The target was a pentatricopeptide repeat-containing protein from Coptis chinensis, or possibly one domain of it. The binder, a nanobody, faced a largely helical site that mixed hydrophobic and charged side chains.

Target sequence: MPKKSVVSWNTMISGLAYNGQGKLGLEMFERMSVDLNDATFVGALACCAHTGMVPKGLELLFFMTEKYKIKPRLEHYGCMVDLLGRTGCVKEALELIKGMPMMPNAAIYGVQFAFACRKYMDI

Starting nanobody: QVQLVESGGGLVQPGGSLRLSCVDSRSIISTYINNWYRQAPGKERELVAALFPSGSTSYADSVKGRFTISRDNAKNTVYLQMRDLKPEDTAVYYCNLWSFSRARALPWGQGTQVTVSS

Computed backbone of the complex, before any changes:
Amino acid sequence: MPKKSVVSWNTMISGLAYNGQGKLGLEMFERMSVDLNDATFVGALACCAHTGMVPKGLELLFFMTEKYKIKPRLEHYGCMVDLLGRTGCVKEALELIKGMPMMPNAAIYGVQFAFACRKYMDI
Amino acid sequence: QVQLVESGGGLVQPGGSLRLSCVDSRSIISTYINNWYRQAPGKERELVAALFPSGSTSYADSVKGRFTISRDNAKNTVYLQMRDLKPEDTAVYYCNLWSFSRARALPWGQGTQVTVSS
């Protein structure tokens, strides 16, 4: 039986997010007994994005930076933008994209473009 | 350029209570994550309490059940209610706002001294 390393935990959490089990993924995140790293937060934020849990995503990003002192990377911003986009938090998503310290990837640009199209339609 | 003013500190006996206040003159307090940190002599600044826009809260283990963070949006004020104070709570207490859009804390104020001594 493989021991549960941080890599194993991160793989399971991310897999749960992808397979529509984001709540279980967040429960596993909270039960981790090993040191967290930046990939752990990618998985946890992906769980938030797939479950639409905006308050939890905000909390995770805050703790990532202020408790764990982990600097957000492109992947973390991607998960947060996805979460905000799925839940209709357009202003918050655009503000996050504007404040990113690195170049957005194609997925993030796609969300920004979709919001711009919605503005023009103003329906 | 955020202007946060902490107040309410002082000298108190063990078991006593204090309520710290943090006023934001620019009325942005409700759009950020509100938090309190403290720094004891010779120690690093540590997160004590956080109040999220959702209304949920988080506390350091050392203060759970004794400290309560709250916000009054009409007064642009964040409070830290401290009960059952202990000598190890002695520190300078700082309020802060955490910017979601920049994923970082805003500049720190001067803080307010809390001293718990028998």

All structures and outcomes here were computed, and none was measured in a laboratory. Numbering is sequential along each chain, with no antibody scheme applied.

At the start, residues from all three of the nanobody's binding loops (CDR1, CDR2 and CDR3) met target Phe62, while target Glu59, Thr65 and Glu66 made hydrogen bonds across the interface. Each round made substitutions in the running best nanobody and compared the variant with it.

## Round 1: Ala50, Ser56 and Ser101

Alanine 50 was changed to isoleucine, serine 56 to asparagine and serine 101 to leucine. Ala50 had touched target Phe62, Ser56 had hydrogen-bonded to target Glu59, and Ser101 had rested against target Glu95. The variant was predicted to bind worse. It could not be placed reliably on the target, leaving the cause unknown.

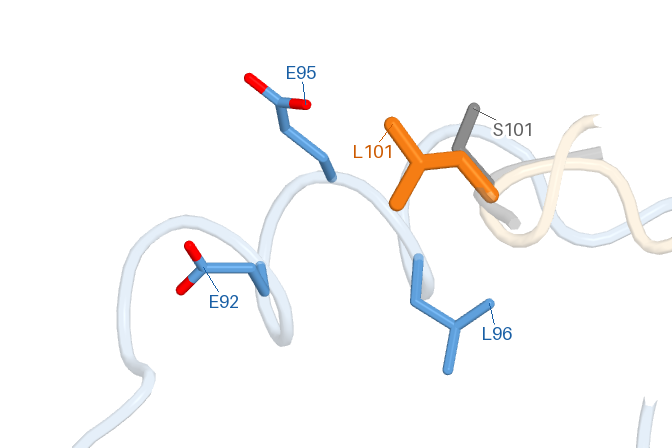
Serine 101 to leucine is shown near target Glu92, Glu95 and Leu96, with the old side chain gray, the new one orange and target residues blue. Only one of the repeated predictions is pictured each time, with dashes for its possible hydrogen bonds; the text follows the consensus of the predictions, so the two can differ.

## Round 2: Phe52 and Ala103

The substitutions were phenylalanine 52 to isoleucine and alanine 103 to tyrosine. Phe52 had lain against target Glu59, Phe62 and Phe63, while Ala103 had grazed target Thr65, Pro72 and Tyr77. By the model, binding was less likely. The new contacts were uncertain, though losing aromatic packing at position 52 may have contributed.

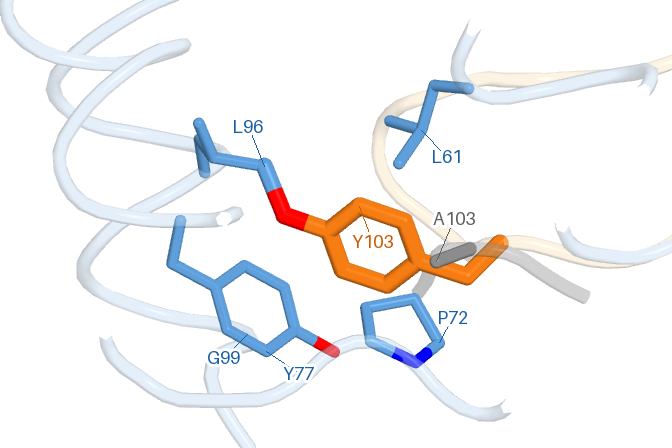
Alanine 103 to tyrosine is shown with target Leu61, Pro72 and Tyr77.

## Round 3: Ile33

Isoleucine 33, which touched target Phe62, was changed to tyrosine. Predicted binding was about the same, so the starting design remained the running best. Tyr33 kept that contact, packed against target Leu58 and hydrogen-bonded to its backbone. Extra contacts need not bring a gain, perhaps because a buried hydroxyl gives up bonds to water.

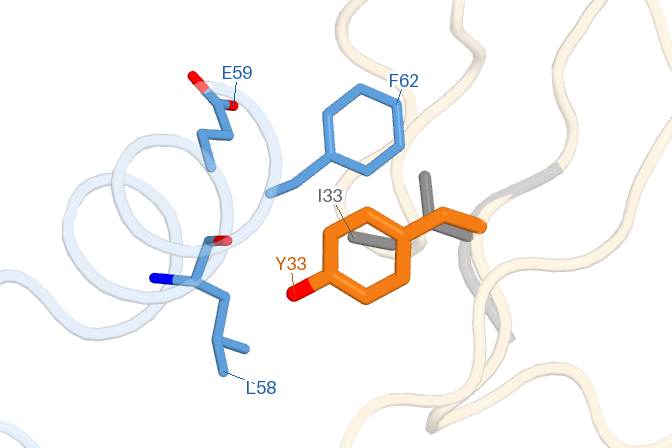
Isoleucine 33 to tyrosine appears beside target Leu58, Glu59 and Phe62.

## Round 4: Ile33, Phe52 and Ala103

Isoleucine 33 went to leucine, phenylalanine 52 to methionine and alanine 103 to histidine. The first two had shared target Phe62, and Ala103 had brushed target Pro72 and Tyr77. Predicted binding worsened. No dependable arrangement emerged, but leucine and methionine are both hydrophobic, so either shape mattered too or the histidine was poorly tolerated.

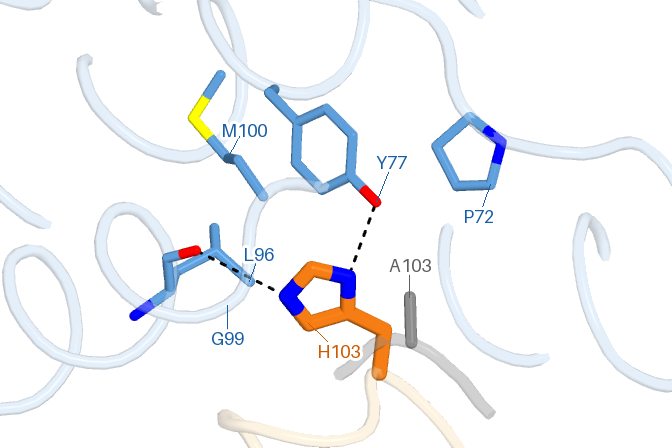
Alanine 103 to histidine is shown near target Pro72, Tyr77 and Leu96.

## Round 5: Ile33 and Phe52

Two neighbours of target Phe62 were changed, isoleucine 33 to aspartate and phenylalanine 52 to arginine. This variant was far less likely to bind, by the model. Its placement was unclear, but burying charges against an aromatic patch would probably be costly.

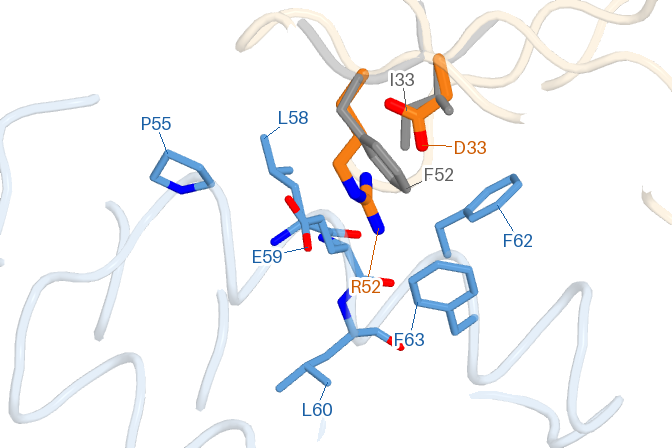
Phenylalanine 52 to arginine and isoleucine 33 to aspartate are overlaid on the earlier pose, near target Glu59, Phe62 and Phe63.

## Round 6: Ala50 and Ser58

Alanine 50, against target Phe62, was changed to isoleucine, and serine 58, against target Phe63, to threonine. The pair was predicted to bind worse and gave no trustworthy geometry. Ile50 had also featured in round 1, hinting at limited room there, although it was never tested alone.

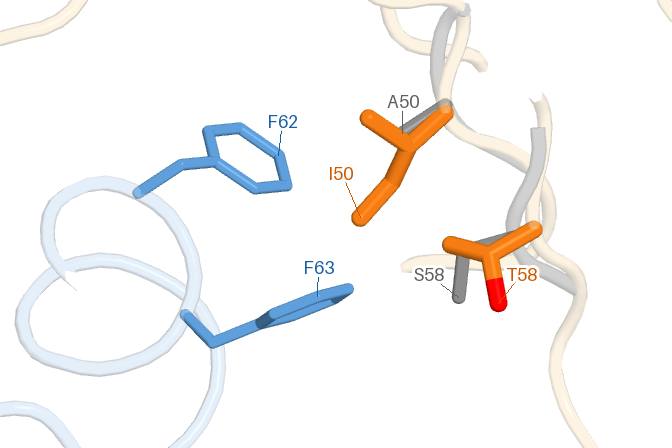
Serine 58 to threonine and alanine 50 to isoleucine are overlaid on the earlier pose beside target Phe62 and Phe63.

## Round 7: Ser58, Trp98 and Phe100

This round changed serine 58 to arginine, tryptophan 98 to serine and phenylalanine 100 to glycine. Ser58 had touched target Phe63, Trp98 had spanned target Leu61, Phe62, Thr65 and Glu66, and Phe100 had sat among target Leu58, Leu61, Met80, Leu84 and Leu96. Predicted binding was far worse. The complex was uncertain, but removing both CDR3 aromatics plausibly cost much of the packing.

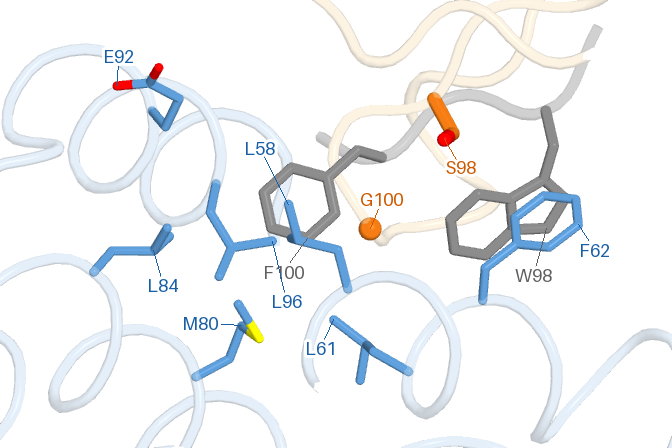
Phenylalanine 100 to glycine and tryptophan 98 to serine appear with target Leu58, Leu61, Phe62 and Leu96.

## Round 8: Thr31, Ser54 and Phe100

Threonine 31 went to serine, serine 54 to aspartate and phenylalanine 100 to arginine. Thr31 had lacked a consistent partner, Ser54 had touched target Pro55, and Phe100 had occupied the target's leucine-rich patch. By the model, binding became much less likely. With no reliable structure, placing charges beside nonpolar surfaces was only a possible explanation.

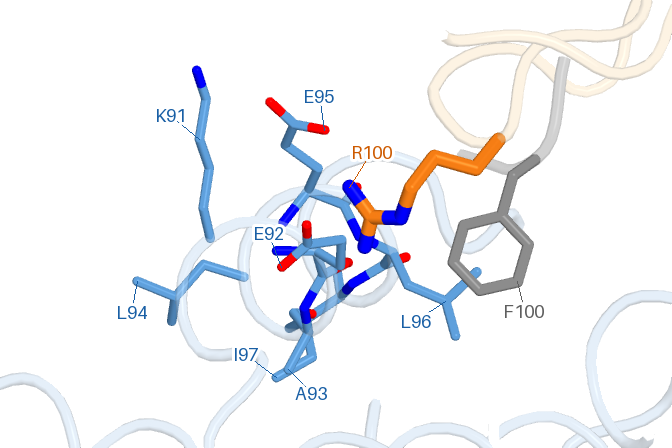
Phenylalanine 100 to arginine is overlaid on the earlier pose near target Glu92, Glu95 and Leu96.

## Round 9: Trp98

Tryptophan 98 was changed to isoleucine. It had packed against target Leu61 and Phe62 and hydrogen-bonded to target Thr65 and Glu66. The variant was predicted to bind worse. Its contacts could not be established, but this single substitution tied the loss to position 98, where isoleucine offers neither a broad ring nor a side-chain hydrogen bond donor.

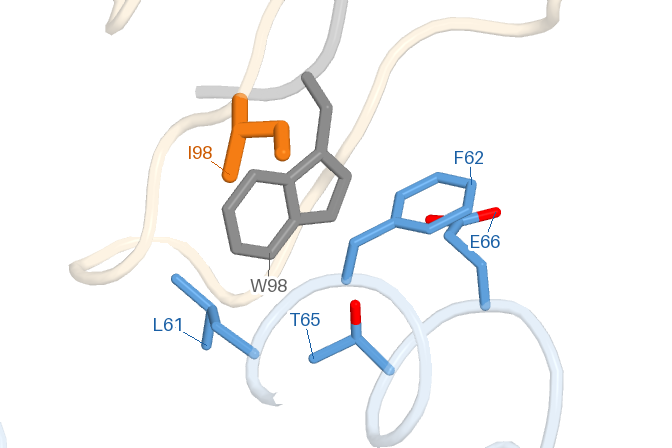
Tryptophan 98 to isoleucine is shown with target Leu61, Phe62, Thr65 and Glu66.

## Round 10: Phe52 and Ala103

Phenylalanine 52, against target Glu59, Phe62 and Phe63, was changed to tyrosine, and alanine 103, lightly touching target Tyr77, to glutamate. Predicted binding fell sharply, and the nanobody found no clear position. The added hydroxyl, the new charge or both may have been hard to accommodate.

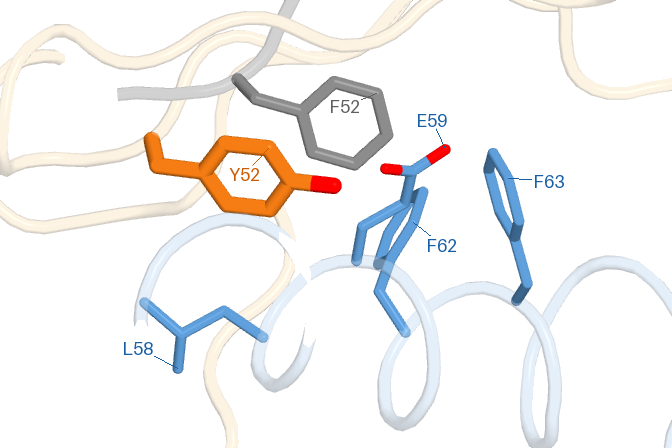
Phenylalanine 52 to tyrosine appears near target Glu59, Phe62 and Phe63.

## Round 11: Ile33, Ser58 and Ser101

The substitutions were isoleucine 33 to lysine, serine 58 to glycine and serine 101 to valine. The originals had touched target Phe62, Phe63 and Glu95, respectively. The model made binding far less likely and left the interface unresolved. As in round 5, a charge at position 33 was one suspect.

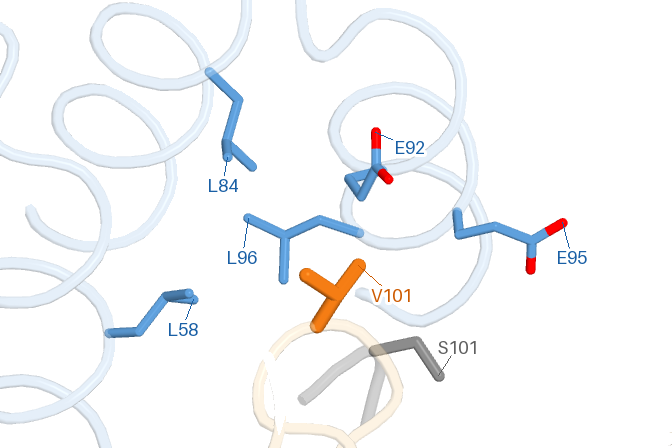
Serine 101 to valine is shown near target Glu92, Glu95 and Leu96.

## Round 12: Tyr32

Tyrosine 32, a CDR1 residue without a persistent target contact, was changed to histidine. The variant was predicted to bind better and became the running best. His32 had no regular partner either, so the contacts did not explain the gain.

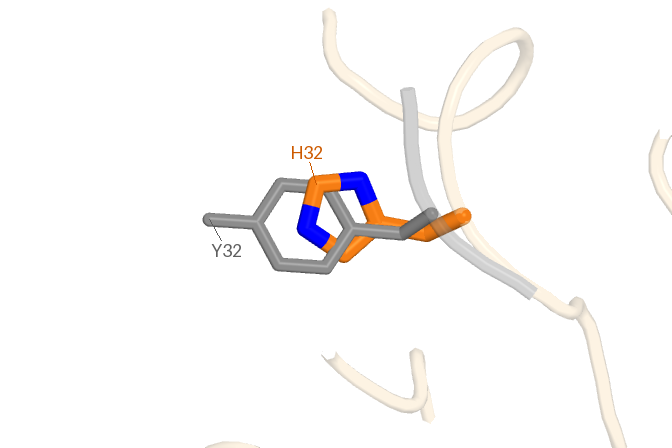
Tyrosine 32 to histidine is shown with no target residue near enough to draw.

## Round 13: Ser58 and Ser101

Serine 58, against target Phe63, was changed to phenylalanine, and serine 101, against target Glu95, to alanine. Binding was more likely, by the model, and both substitutions were carried forward. Phe58 lay against target Phe63 and Lys67, while Ala101 only brushed target Glu95 and Leu96. A ring should suit an aromatic neighbour and lysine's hydrocarbon stem, but either substitution could have supplied the gain.

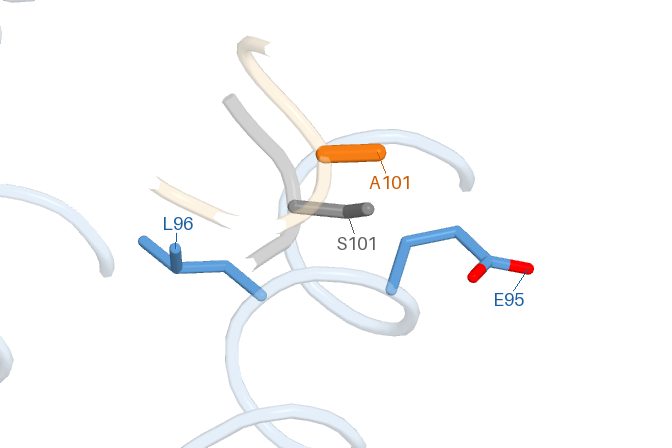
Serine 101 to alanine appears beside target Glu95 and Leu96.

## Round 14: Phe58 and Trp98

Phenylalanine 58 went to valine and tryptophan 98 to tyrosine. Phe58 had covered target Phe63 and Lys67, and Trp98 had engaged target Leu61, Phe62, Thr65 and Glu66. The variant was predicted to bind worse. It sat differently, with Val58 against target Val54, Pro55 and Leu58, and Tyr98 keeping only target Phe62. The smaller side chains may have been unable to hold the earlier orientation.

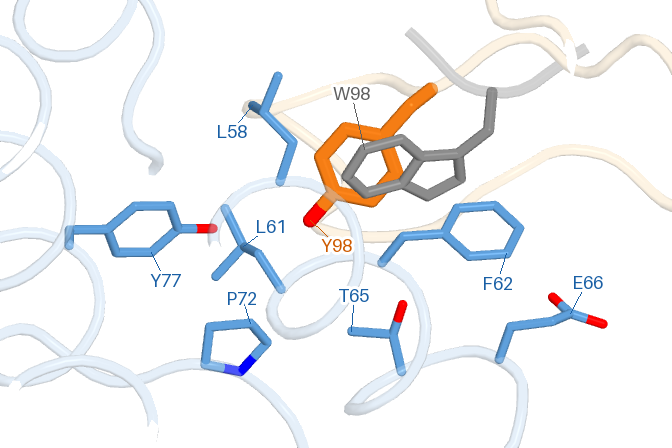
Tryptophan 98 to tyrosine is shown with target Leu61, Phe62, Thr65 and Glu66.

## Round 15: Ser54 and Phe100

Serine 54 was changed to threonine and phenylalanine 100 to alanine. In the running best, Ser54 had no lasting contact, and Phe100 packed only against target Leu58. Predicted binding improved, and both substitutions were kept. Thr54 met target Pro55, and Ala100 grazed target Leu58 and Leu96. Threonine's methyl group may have suited the proline, while Phe100, already without most of its original contacts, may have become dispensable.

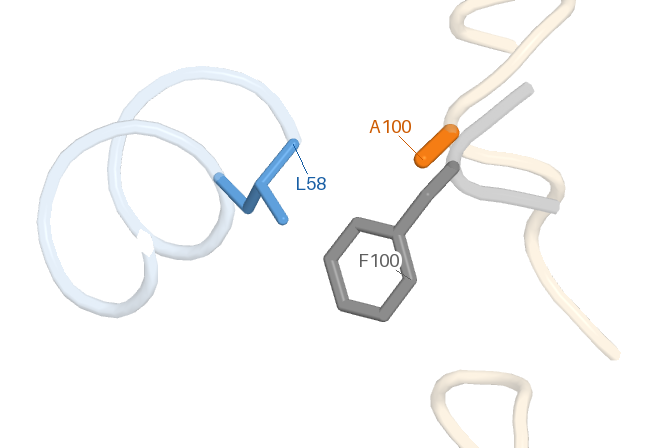
Phenylalanine 100 to alanine appears beside target Leu58.

## Round 16: Trp98 and Ala103

Tryptophan 98, still packed against the target and hydrogen-bonded to its Thr65 and Glu66, was changed to threonine, and alanine 103, now against target Leu61, to tyrosine. The variant was predicted to bind far worse. Thr98 retained only target Phe62, and Tyr103 skimmed target Tyr77 and Pro101. Nanobody Ala100 gained packing against target Leu58, but Leu47 lost target Phe63 and Ser56 lost its bond to target Glu59. Removing tryptophan probably contributed, given round 9.

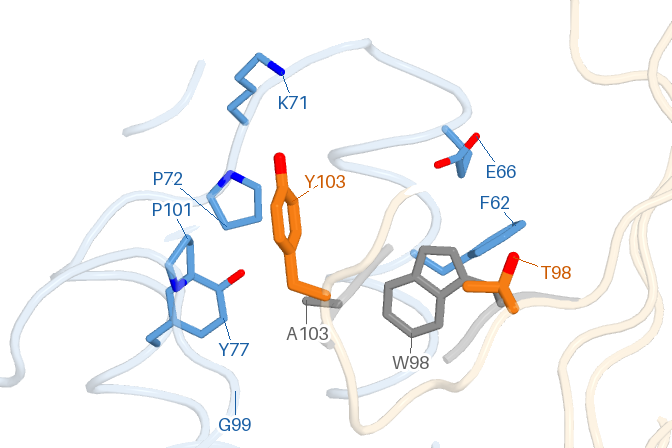
Alanine 103 to tyrosine and tryptophan 98 to threonine are shown with target Phe62, Glu66, Tyr77 and Pro101.

## Round 17: Ala50 and Phe58

Alanine 50, against target Phe62, went to leucine, and phenylalanine 58, against target Phe63 and Lys67, to tryptophan. By the model, binding was far less likely. Leu50 kept target Phe62, and Trp58 kept only target Phe63. Despite some new contacts elsewhere, nanobody Asn35 and Phe52 lost target Phe62, and nanobody Tyr37 lost its hydrogen bond to target Glu66. The added bulk may have displaced these neighbours.

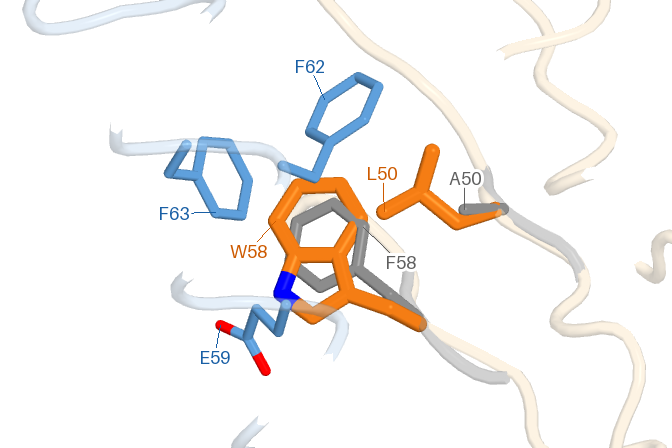
Phenylalanine 58 to tryptophan and alanine 50 to leucine appear near target Glu59, Phe62 and Phe63, with the old binder overlaid on the new pose.

## Round 18: Asn35, Arg102 and Ala105

Asparagine 35 was changed to alanine, arginine 102 to leucine and alanine 105 to valine. Asn35 had packed against target Phe62, while Arg102 and Ala105 had grazed target Tyr77 and Glu66, respectively. The variant was predicted to bind better and became the running best. Each position kept its contact, though nanobody Ala103 lost target Leu61. A less polar neighbour may have suited target Phe62, but the contacts singled out no cause.

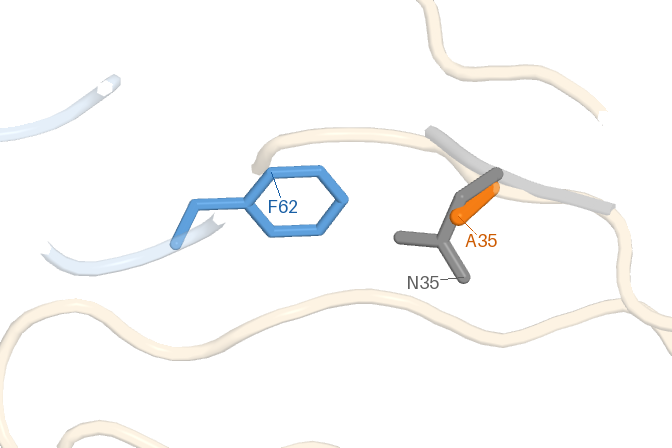
Asparagine 35 to alanine is shown beside target Phe62.

## The overall best design

The round 18 design was the overall best and was predicted to bind far better than the start, with a confidently modelled interface. It carried His32, Ala35, Thr54, Phe58, Ala100, Ala101, Leu102 and Val105.

Final nanobody: QVQLVESGGGLVQPGGSLRLSCVDSRSIISTHINAWYRQAPGKERELVAALFPTGSTFYADSVKGRFTISRDNAKNTVYLQMRDLKPEDTAVYYCNLWSAALARVLPWGQGTQVTVSS

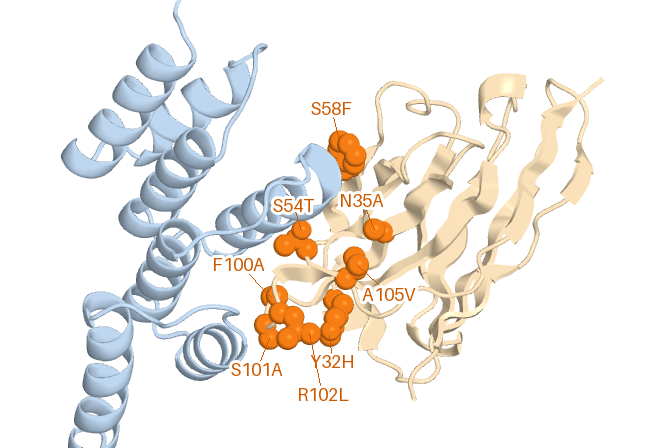
The final complex is shown with the target pale blue, the binder pale orange and side chains that differ from the start as orange spheres.

## What the predictions favored

The predictions favored a hydrophobic surround for target Phe62 and Phe63, formed by nanobody Ile33, Ala35, Leu47, Ala50, Phe52, Phe58 and Trp98. The evidence was clearest for Trp98, which combined broad packing with hydrogen bonds to target Thr65 and Glu66. Every variant lacking it fared worse, including one with no other substitution. Nanobody Tyr37 and Ser56 added hydrogen bonds to target Glu66 and Glu59, and Thr54 rested on target Pro55.

The other preferences came mostly from combined substitutions and were less certain. The favored nanobody had phenylalanine at 52 and 58, isoleucine or tyrosine at 33, histidine at 32 for no evident reason, and small side chains at 35, 50, 100, 101 and 103. The predictions argued against replacing Trp98 or Phe52, enlarging Ala50 or Ala103, and placing charges against the target's hydrophobic surface.